# Substitutions in a minibinder against a MobA-like protein

The target is a MobA-like NTP transferase domain-containing protein from the FCB group of bacteria.

Target sequence: MTISTQSVEAVVLAAGRSSRMGQPKQLLPLPGGNAVIERVVGNVAPFVSDVVVVVGHVPGQVAAMAERAGARIAINPQVDRGMLSSVQAGIAALHEATTGILLCLGDQPEVDERTIVPVLDAATETSLVIPTFEGKGGHPVYIAQTFFEEIRSLAFDAPEGLRSVVRGHPQDTTQVELTRPDLLHDMDTRADYQQTWQRLKQERQTSHDR

Starting binder, 73 residues: QLSLMQQFTISISAFKDKAAKQSSEDDKEQKKKNAKKLKKLLKKMDKLAKELGDPYLEDVYNTLQMEFDDLVQ

Co-folded model of the target and the binder:
């Protein structure tokens, strides 16, 4: 696979409930002033044909920031149903010509080309690709369109959710072991935000790009 | 209506939009008007960061203040 134009879209999940910080984590600023969601969209947009951000209970500001970053918006009206319902909402918003998605988390602003490109390089028209760090699977995950109907058909409360699709197709699943822990980092607490800030601030001080 | 955090985030976006227009603007009078709007946005962000009491928001404000100072010089 090349990084030239493909019919692969990114689906960015940003419909989760507010963090314990009392505000939408996707709106939190990062070093340099970009919001978390703006950084997530900006990091993935160069490598896909389009970006869909799935929103839910968050006020329209997450959607506004995502649109400023160039994304389309999908609304999950039933966010209480969990992550799978947001994935289903994202798939429903895809262009018909889409051959696969890169499933991204809206709270991982550190994930960039160093994880995204290897995942896309391993993708085929019929594959699932999971990046791993020290044997643990993370995001972004590539999902070929051949799995979209199975995903759409899952009950929203299926016990393992999307994981059941991966477990059901081991011969179509490729794991890409990487050396960066960013694919595992979530941002759920104030301490997570502080750590994310420090890592990004240090990266700015030692780099001229980004 | 909008929370203090949401108002801060919106102000950052407005600042970036106007800063980009300031960099490409050739008309002296329009540059002065834009600079006044940028300064007003910075004043609002400073007040919001202090009301929220969040040192990371203060750091963002300080970064944008420095960008403004460079931009108008």
């Amino acid at each position: 696979m090349t990084i030239s134009t493909q019919s692969v879209e990114a689906v960015v999940l940003a419909a989760g409930r507010s963090s314990r910080m009392g505000q939408p984590k996707q709106l939190l600023p990062l070093p340099g002033g970009n919001a978390v969601i703006e950084r997530v969209v900006g990091n993935v947009a160069p490598f896909v044909s389009d970006v869909v951000v799935v929103v839910g209970h968050v006020p329209g500001q997450v959607a506004a920031m995502a649109e400023r970053a160039g994304a389309r918006i999908a609304i999950n009206p039933q966010v209480d149903r969990g992550m799978l319902s947001s994935v289903q909402a994202g798939i429903a918003a895809l262009h018909e010509a889409t051959t696969g998605i890169l499933l991204c988390l809206g709270d991982q602003p550190e994930v960039d080309e160093r994880t995204i490109v290897p995942v896309l390089d391993a993708a085929t028209e019929t594959s699932l690709v999971i990046p791993t760090f020290e044997g643990k699977g993370g995001h972004p995950v590539y999902i070929a369109q051949t799995f979209f109907e199975e995903i759409r058909s899952l009950a929203f409360d299926a016990p393992e959710g999307l994981r059941s699709v991966v477990r059901g197709h081991p011969q179509d699943t490729t794991q890409v072991e990487l050396t960066r822990p960013d694919l595992l980092h979530d941002m759920d607490t104030r301490a997570d935000y502080q750590q994310t800030w420090q890592r990004l601030k240090q990266e700015r001080q030692t780099s001229h790009d980004r | 209506q909008l929370s203090l955090m949401q108002q801060f985030t919106i102000s950052i976006s407005a600042f970036k939009d106007k800063a980009a227009k300031q960099s490409s603007e050739d008309d002296k009078e329009q540059k002065k008007k834009n600079a006044k709007k940028l300064k007003k946005l910075l004043k609002k962000m400073d007040k919001l960061a202090k009301e929220l009491g969040d040192p990371y928001l203060e750091d963002v404000y300080n970064t944008l203040q420095m960008e403004f100072d460079d931009l108008v010089q």

The site includes a target loop running from Gln23 to Asn34 and helices bearing Gln61, Arg68, Arg190 and Trp197. The binder faces it with helix 1, helix 3 and the loop just before helix 3. All structures and binding changes here are computed predictions, not measurements. Each candidate is made from the template, the best design so far, and compared with it.

## Candidate 1

Problem: Is it correct that the binder with glutamate in place of Gln6 outperforms the template?

Solution: Yes, its predicted binding is far better. This helix 1 side chain moves from target Pro59 to Leu27. The backbone of binder Ser13 gains a hydrogen bond to target Arg68, and binder Tyr56 reaches target Arg190. Glu6 forms no salt bridge, so the benefit may be indirect. This candidate becomes the template.

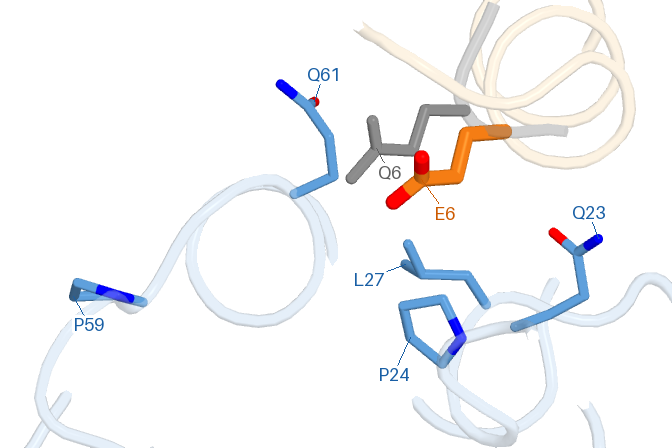
Glutamate (orange) in place of Gln6 (gray), with target residues including Leu27 and Pro59 in blue. Each close-up shows one of several predicted models, with close polar atoms joined by dashes; some don't hold up in repeat predictions, and the text doesn't count them.

## Candidate 2

Problem: Are isoleucine in place of Glu6 and threonine in place of Tyr56 likely to hurt the interaction?

Solution: Yes, the predicted loss is large. Ile6 touches more of the target loop, but on helix 3 the short Thr56 keeps only target Gln194, losing Arg190 and Trp197, and the binder shifts. Uncovering Trp197 may be costly, though neither substitution is tested alone.

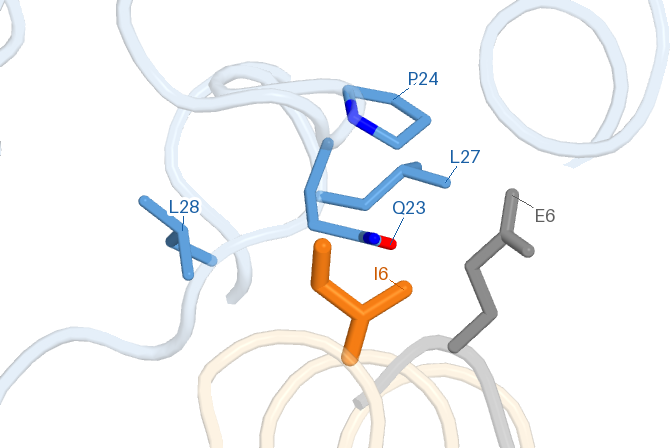
Isoleucine in place of Glu6, with target Gln23, Pro24, Leu27 and Leu28.

## Candidate 3

Problem: Is binding worse or better with lysine in place of Phe8 and glutamine in place of Val60?

Solution: Far worse, by prediction. In the template, Phe8 grazes target Pro29, while Val60 rests against target Gly33 and Trp197. The candidate cannot be placed reliably, so its contacts are unknown. Polar side chains probably suit this nonpolar patch poorly, but either change could be responsible.

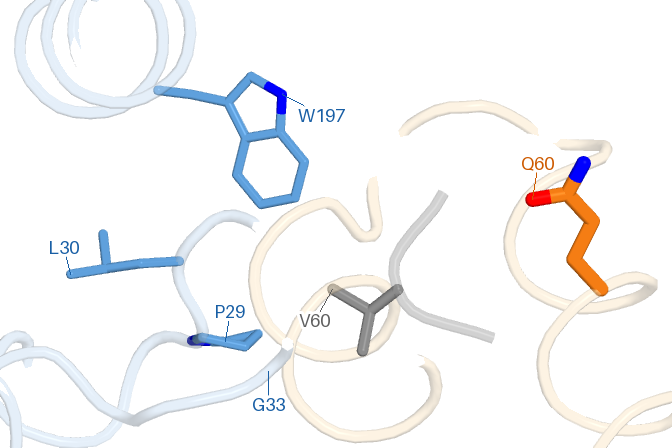
Glutamine in place of Val60, drawn on the template's pose with target Pro29, Gly33 and Trp197.

## Candidate 4

Problem: What consequence do leucine in place of Glu6 and glutamate in place of Tyr56 have for binding?

Solution: Modelled binding becomes weaker. Position 6 trades target Leu27 for Gln61. Glu56 forms a salt bridge with target Arg190 and still touches Trp197, but loses Gln194. The new charge pair apparently does not repay what the two substitutions give up.

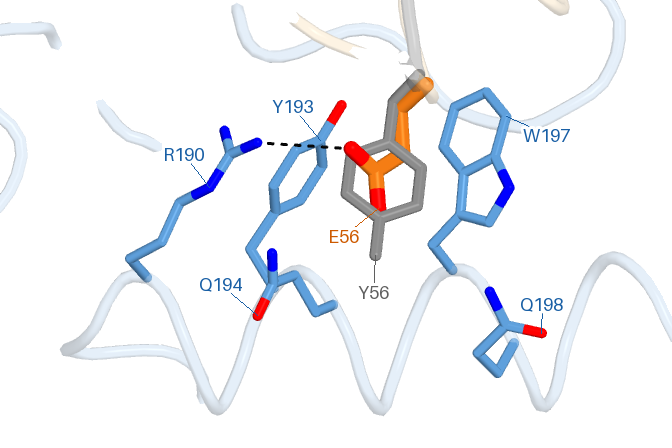
Glutamate in place of Tyr56, with target Arg190, Gln194 and Trp197.

## Candidate 5

Problem: Is it fair to say that phenylalanine in place of Thr9 improves on the template?

Solution: No, it is predicted to do far worse. Thr9, on helix 1, lies against target Leu27 and hydrogen-bonds to its backbone. With phenylalanine, no dependable arrangement emerges. The ring cannot supply that bond and may be too bulky so close to the loop.

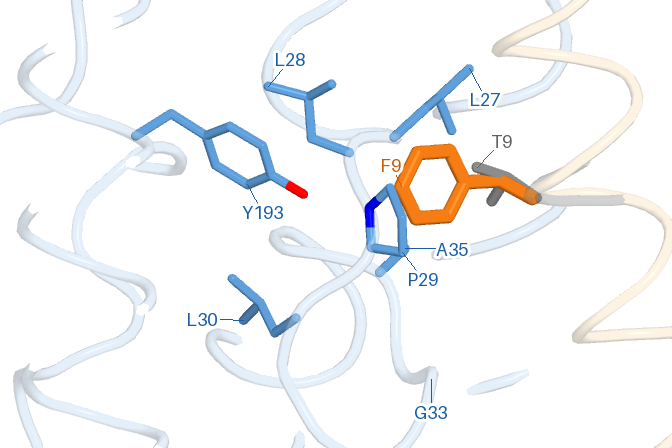
Phenylalanine in place of Thr9, drawn on the template's pose with target Leu27, Pro29 and Ala35.

## Candidate 6

Problem: Is phenylalanine in place of Asp59 likely to harm the interaction?

Solution: Yes, computed binding falls sharply. Asp59, on helix 3, sits against target Trp197 and forms a salt bridge with target Lys201. The candidate's position is uncertain, which suggests that offering the tryptophan an aromatic partner does not make up for removing the charge.

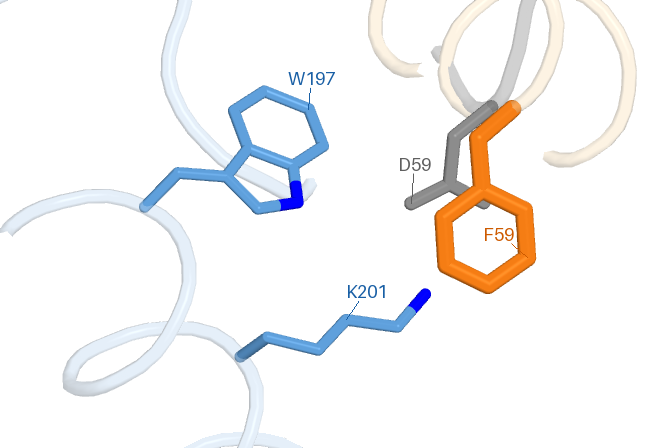
Phenylalanine in place of Asp59, drawn on the template's pose with target Trp197 and Lys201.

## Candidate 7

Problem: Is binding worse or better with valine in place of Lys16?

Solution: It is expected to be far worse. Lys16 reaches from helix 1 across target Gly33 to hydrogen-bond with Asn34. The valine candidate has no trustworthy placement, perhaps because a short, nonpolar side chain offers neither that reach nor that bond.

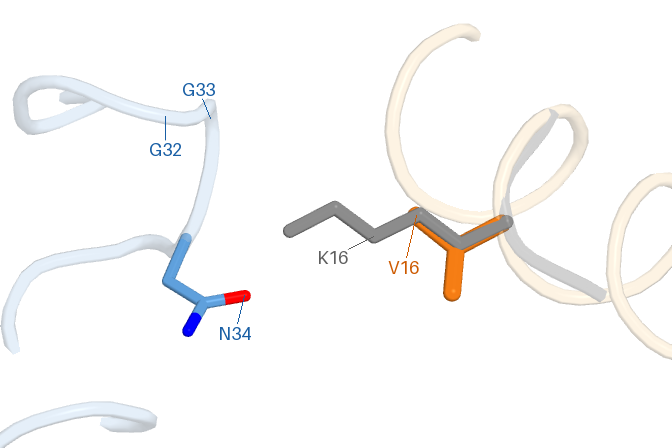
Valine in place of Lys16, drawn on the template's pose with target Gly32, Gly33 and Asn34.

## Candidate 8

Problem: What do threonine in place of Asp54 and methionine in place of Leu64 do to binding?

Solution: Predicted binding becomes much weaker. The binder sits differently, and loop position 54 exchanges its salt bridge with target Arg190 for a glancing contact with target Asp121. On helix 3, Leu64 brushes target Gly32, whereas Met64 has no consistent partner. The lost bridge is a plausible cause, but the substitutions are not separated here.

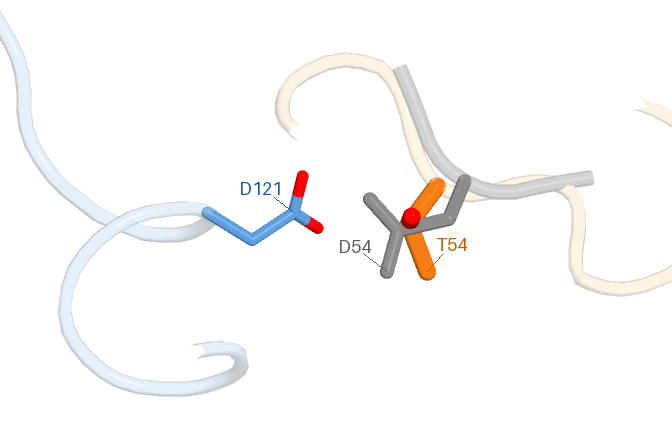
Threonine in place of Asp54, with target Asp121 and the template overlaid on the candidate's pose.

## Candidate 9

Problem: Is it correct that glycine in place of Leu57 outperforms the template?

Solution: No, its modelled binding is far poorer. Leu57, on helix 3, makes a hydrophobic contact with target Pro29. Glycine removes that side chain and may also loosen the helix, and the complex can no longer be modelled with confidence.

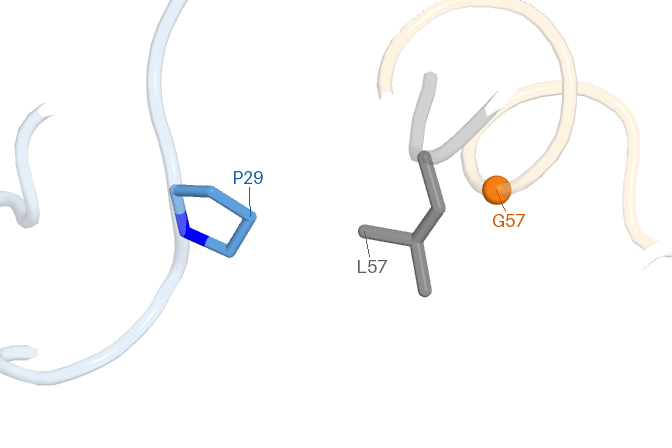
Glycine in place of Leu57, drawn on the template's pose with target Pro29.

## Candidate 10

Problem: Would proline in place of Asp54 be likely to hurt the interaction?

Solution: Yes, a large loss is predicted, and the binder's placement becomes unclear. Proline cannot reproduce aspartate's salt bridge with target Arg190 and may distort the binder loop. Both replacements tried here remove the charge, which suggests that it matters.

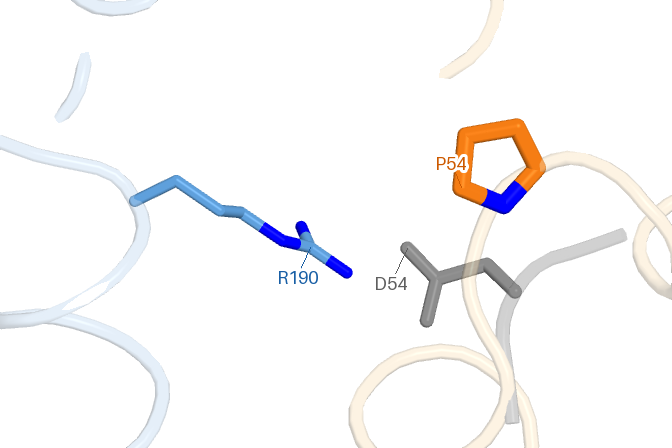
Proline in place of Asp54, drawn on the template's pose with target Arg190.

## Candidate 11

Problem: Is binding worse or better with phenylalanine in place of Met5 and methionine in place of Tyr56?

Solution: Better, by prediction. On helix 1, Phe5 keeps target Gln23 and Leu28 and adds Pro24, Leu27 and Pro29. Met56 keeps target Gln194 and Trp197 and trades Arg190 for Tyr193. Broader nonpolar packing seems to outweigh the loss of binder Thr9's hydrogen bond and of Ser13's contact with target Met65, though neither substitution can be credited alone. Both join Glu6 in the new template.

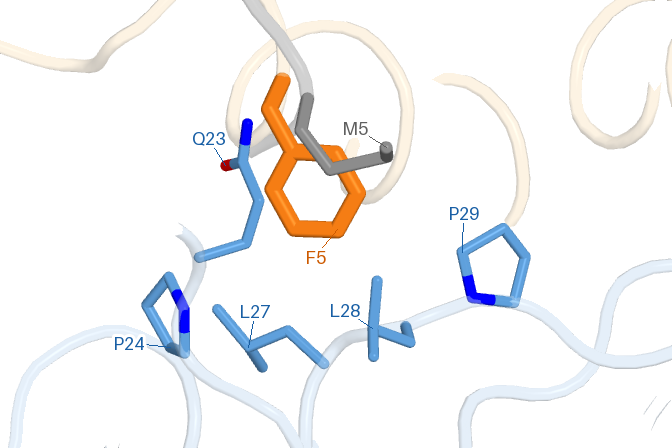
Phenylalanine in place of Met5, with target Gln23, Pro24, Leu27, Leu28 and Pro29.

## Candidate 12

Problem: What consequence does leucine in place of Asp59 have for binding?

Solution: Computed binding becomes far weaker, with no reliable arrangement of the complex. In the template, Asp59 still meets target Trp197 and Lys201. Leucine, like phenylalanine, cannot pair with the lysine, so hydrophobic bulk appears to be a poor exchange here.

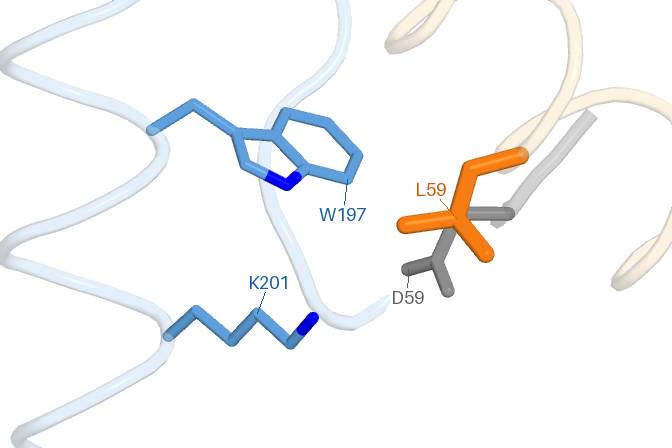
Leucine in place of Asp59, drawn on the template's pose with target Trp197 and Lys201.

## Candidate 13

Problem: Is it true that valine in place of Glu6, with glutamate in place of Asp59, beats the template?

Solution: No, predicted binding is far worse. Glu59 retains aspartate's contacts and adds hydrogen bonds to target Trp197 and Gln198. Val6 lies against target Gln23 and Leu27, where Glu6 only skims Leu27 and Gln61. However, the binder shifts, and its Phe5 loses target Gln23, Pro24 and Leu27. That loss may outweigh the new bonds, and either substitution could cause it.

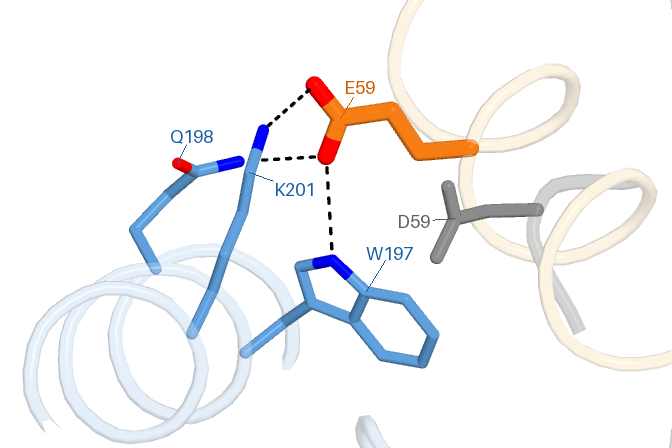
Glutamate in place of Asp59, with target Trp197, Gln198 and Lys201.

## Candidate 14

Problem: Is methionine in place of Leu57 likely to hurt the interaction?

Solution: Yes, the expected loss is large. Position 57 leaves target Pro29 and only just reaches Arg190. The binder moves, again taking Phe5 away from target Gln23, Pro24 and Leu27. Together with the glycine result, this suggests that leucine's shape matters as well as its hydrophobicity.

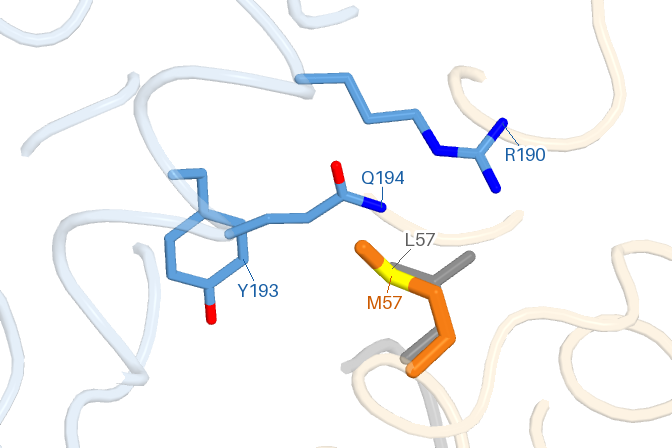
Methionine in place of Leu57, with target Arg190, Tyr193 and Gln194 and the template overlaid on the candidate's pose.

## Candidate 15

Problem: Is binding worse or better with glutamine in place of Ser13 and tyrosine in place of Thr63?

Solution: Modelled binding is much worse. Position 13, on helix 1, moves from target Arg68 to Met65. On helix 3, Tyr63 settles against target Gly32, which threonine only grazes. Binder Lys16 loses its hydrogen bond to that glycine's backbone and its contact with target Gly33. One or both larger side chains may displace the lysine.

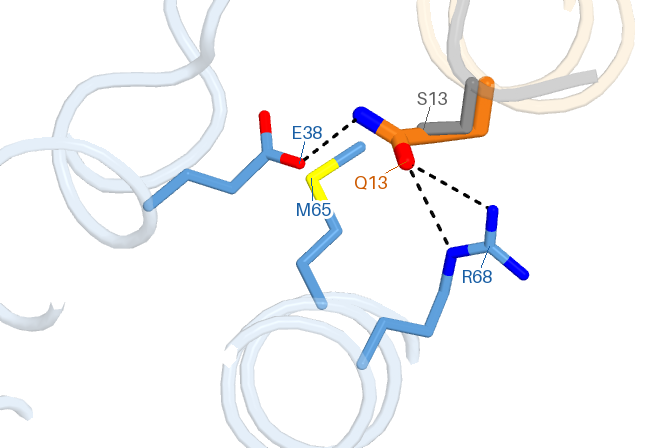
Glutamine in place of Ser13, with target Glu38, Met65 and Arg68.

## Candidate 16

Problem: What effect do valine in place of Phe5 and glutamate in place of Ser13 have on binding?

Solution: Predicted binding becomes far weaker. Of phenylalanine's contacts, Val5 keeps only target Gln23. Glu13 turns serine's contact with target Arg68 into a salt bridge, but sits near the like-charged target Glu38, and binder Asp17 loses its own bridge to Arg68. Binder Lys16 pairs with Glu38 and gives up its bond to target Gly32. Lost packing and rearranged charges may both contribute.

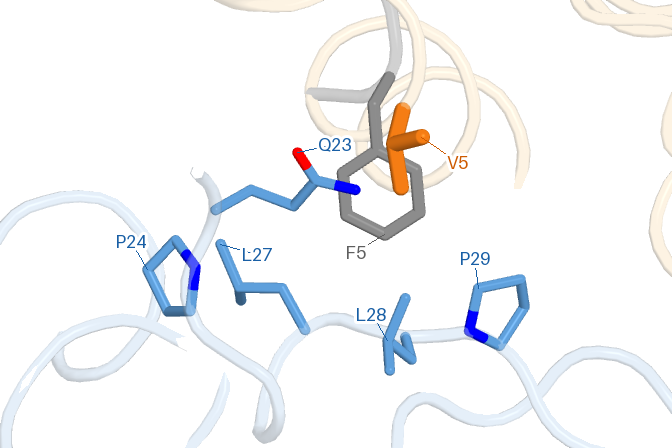
Valine in place of Phe5, with target Gln23, Pro24, Leu27, Leu28 and Pro29.

## The final template

Candidate 11 is the best overall and is predicted to bind far better than the start. It carries phenylalanine in place of Met5, glutamate in place of Gln6 and methionine in place of Tyr56.

Final sequence: QLSLFEQFTISISAFKDKAAKQSSEDDKEQKKKNAKKLKKLLKKMDKLAKELGDPMLEDVYNTLQMEFDDLVQ

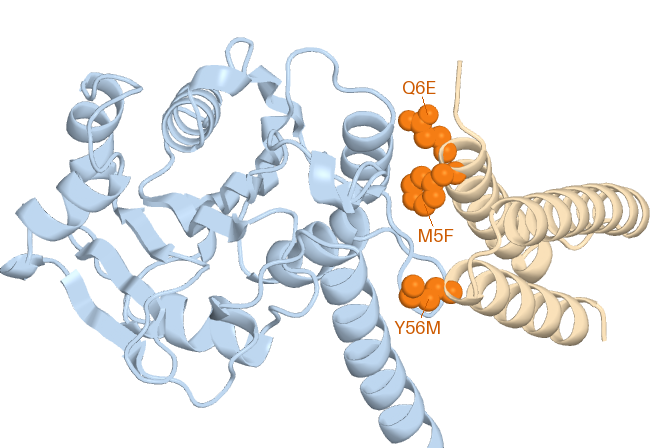
The final complex, with the target pale blue, the binder pale orange and side chains that differ from the start as orange spheres.

## What this target wants

The predictions favor nonpolar cover for the target loop and Trp197. Binder Phe5 spreads over the loop, Leu57 meets target Pro29, and Ile12 and Val60 span target Pro29 and Gly33. Binder Met56, favored in combination with Phe5, lies against target Tyr193 and Trp197.

Around this core, they favor aspartates at binder positions 17, 54 and 59, facing target Arg68, Arg190 and Lys201 respectively, and a lysine at 16 to hydrogen-bond with the loop. Glutamate is preferred at binder position 6, although its own contacts do not explain why, and small side chains seem to suit 9 and 13.

The predictions argue against removing the charges at 16, 54 or 59, reshaping Leu57 or putting a large ring at 9. Less certainly, since these changes come in pairs, they disfavor shrinking position 5 or making 60 polar. Added polar bonds appear to be a poor trade when established packing is lost.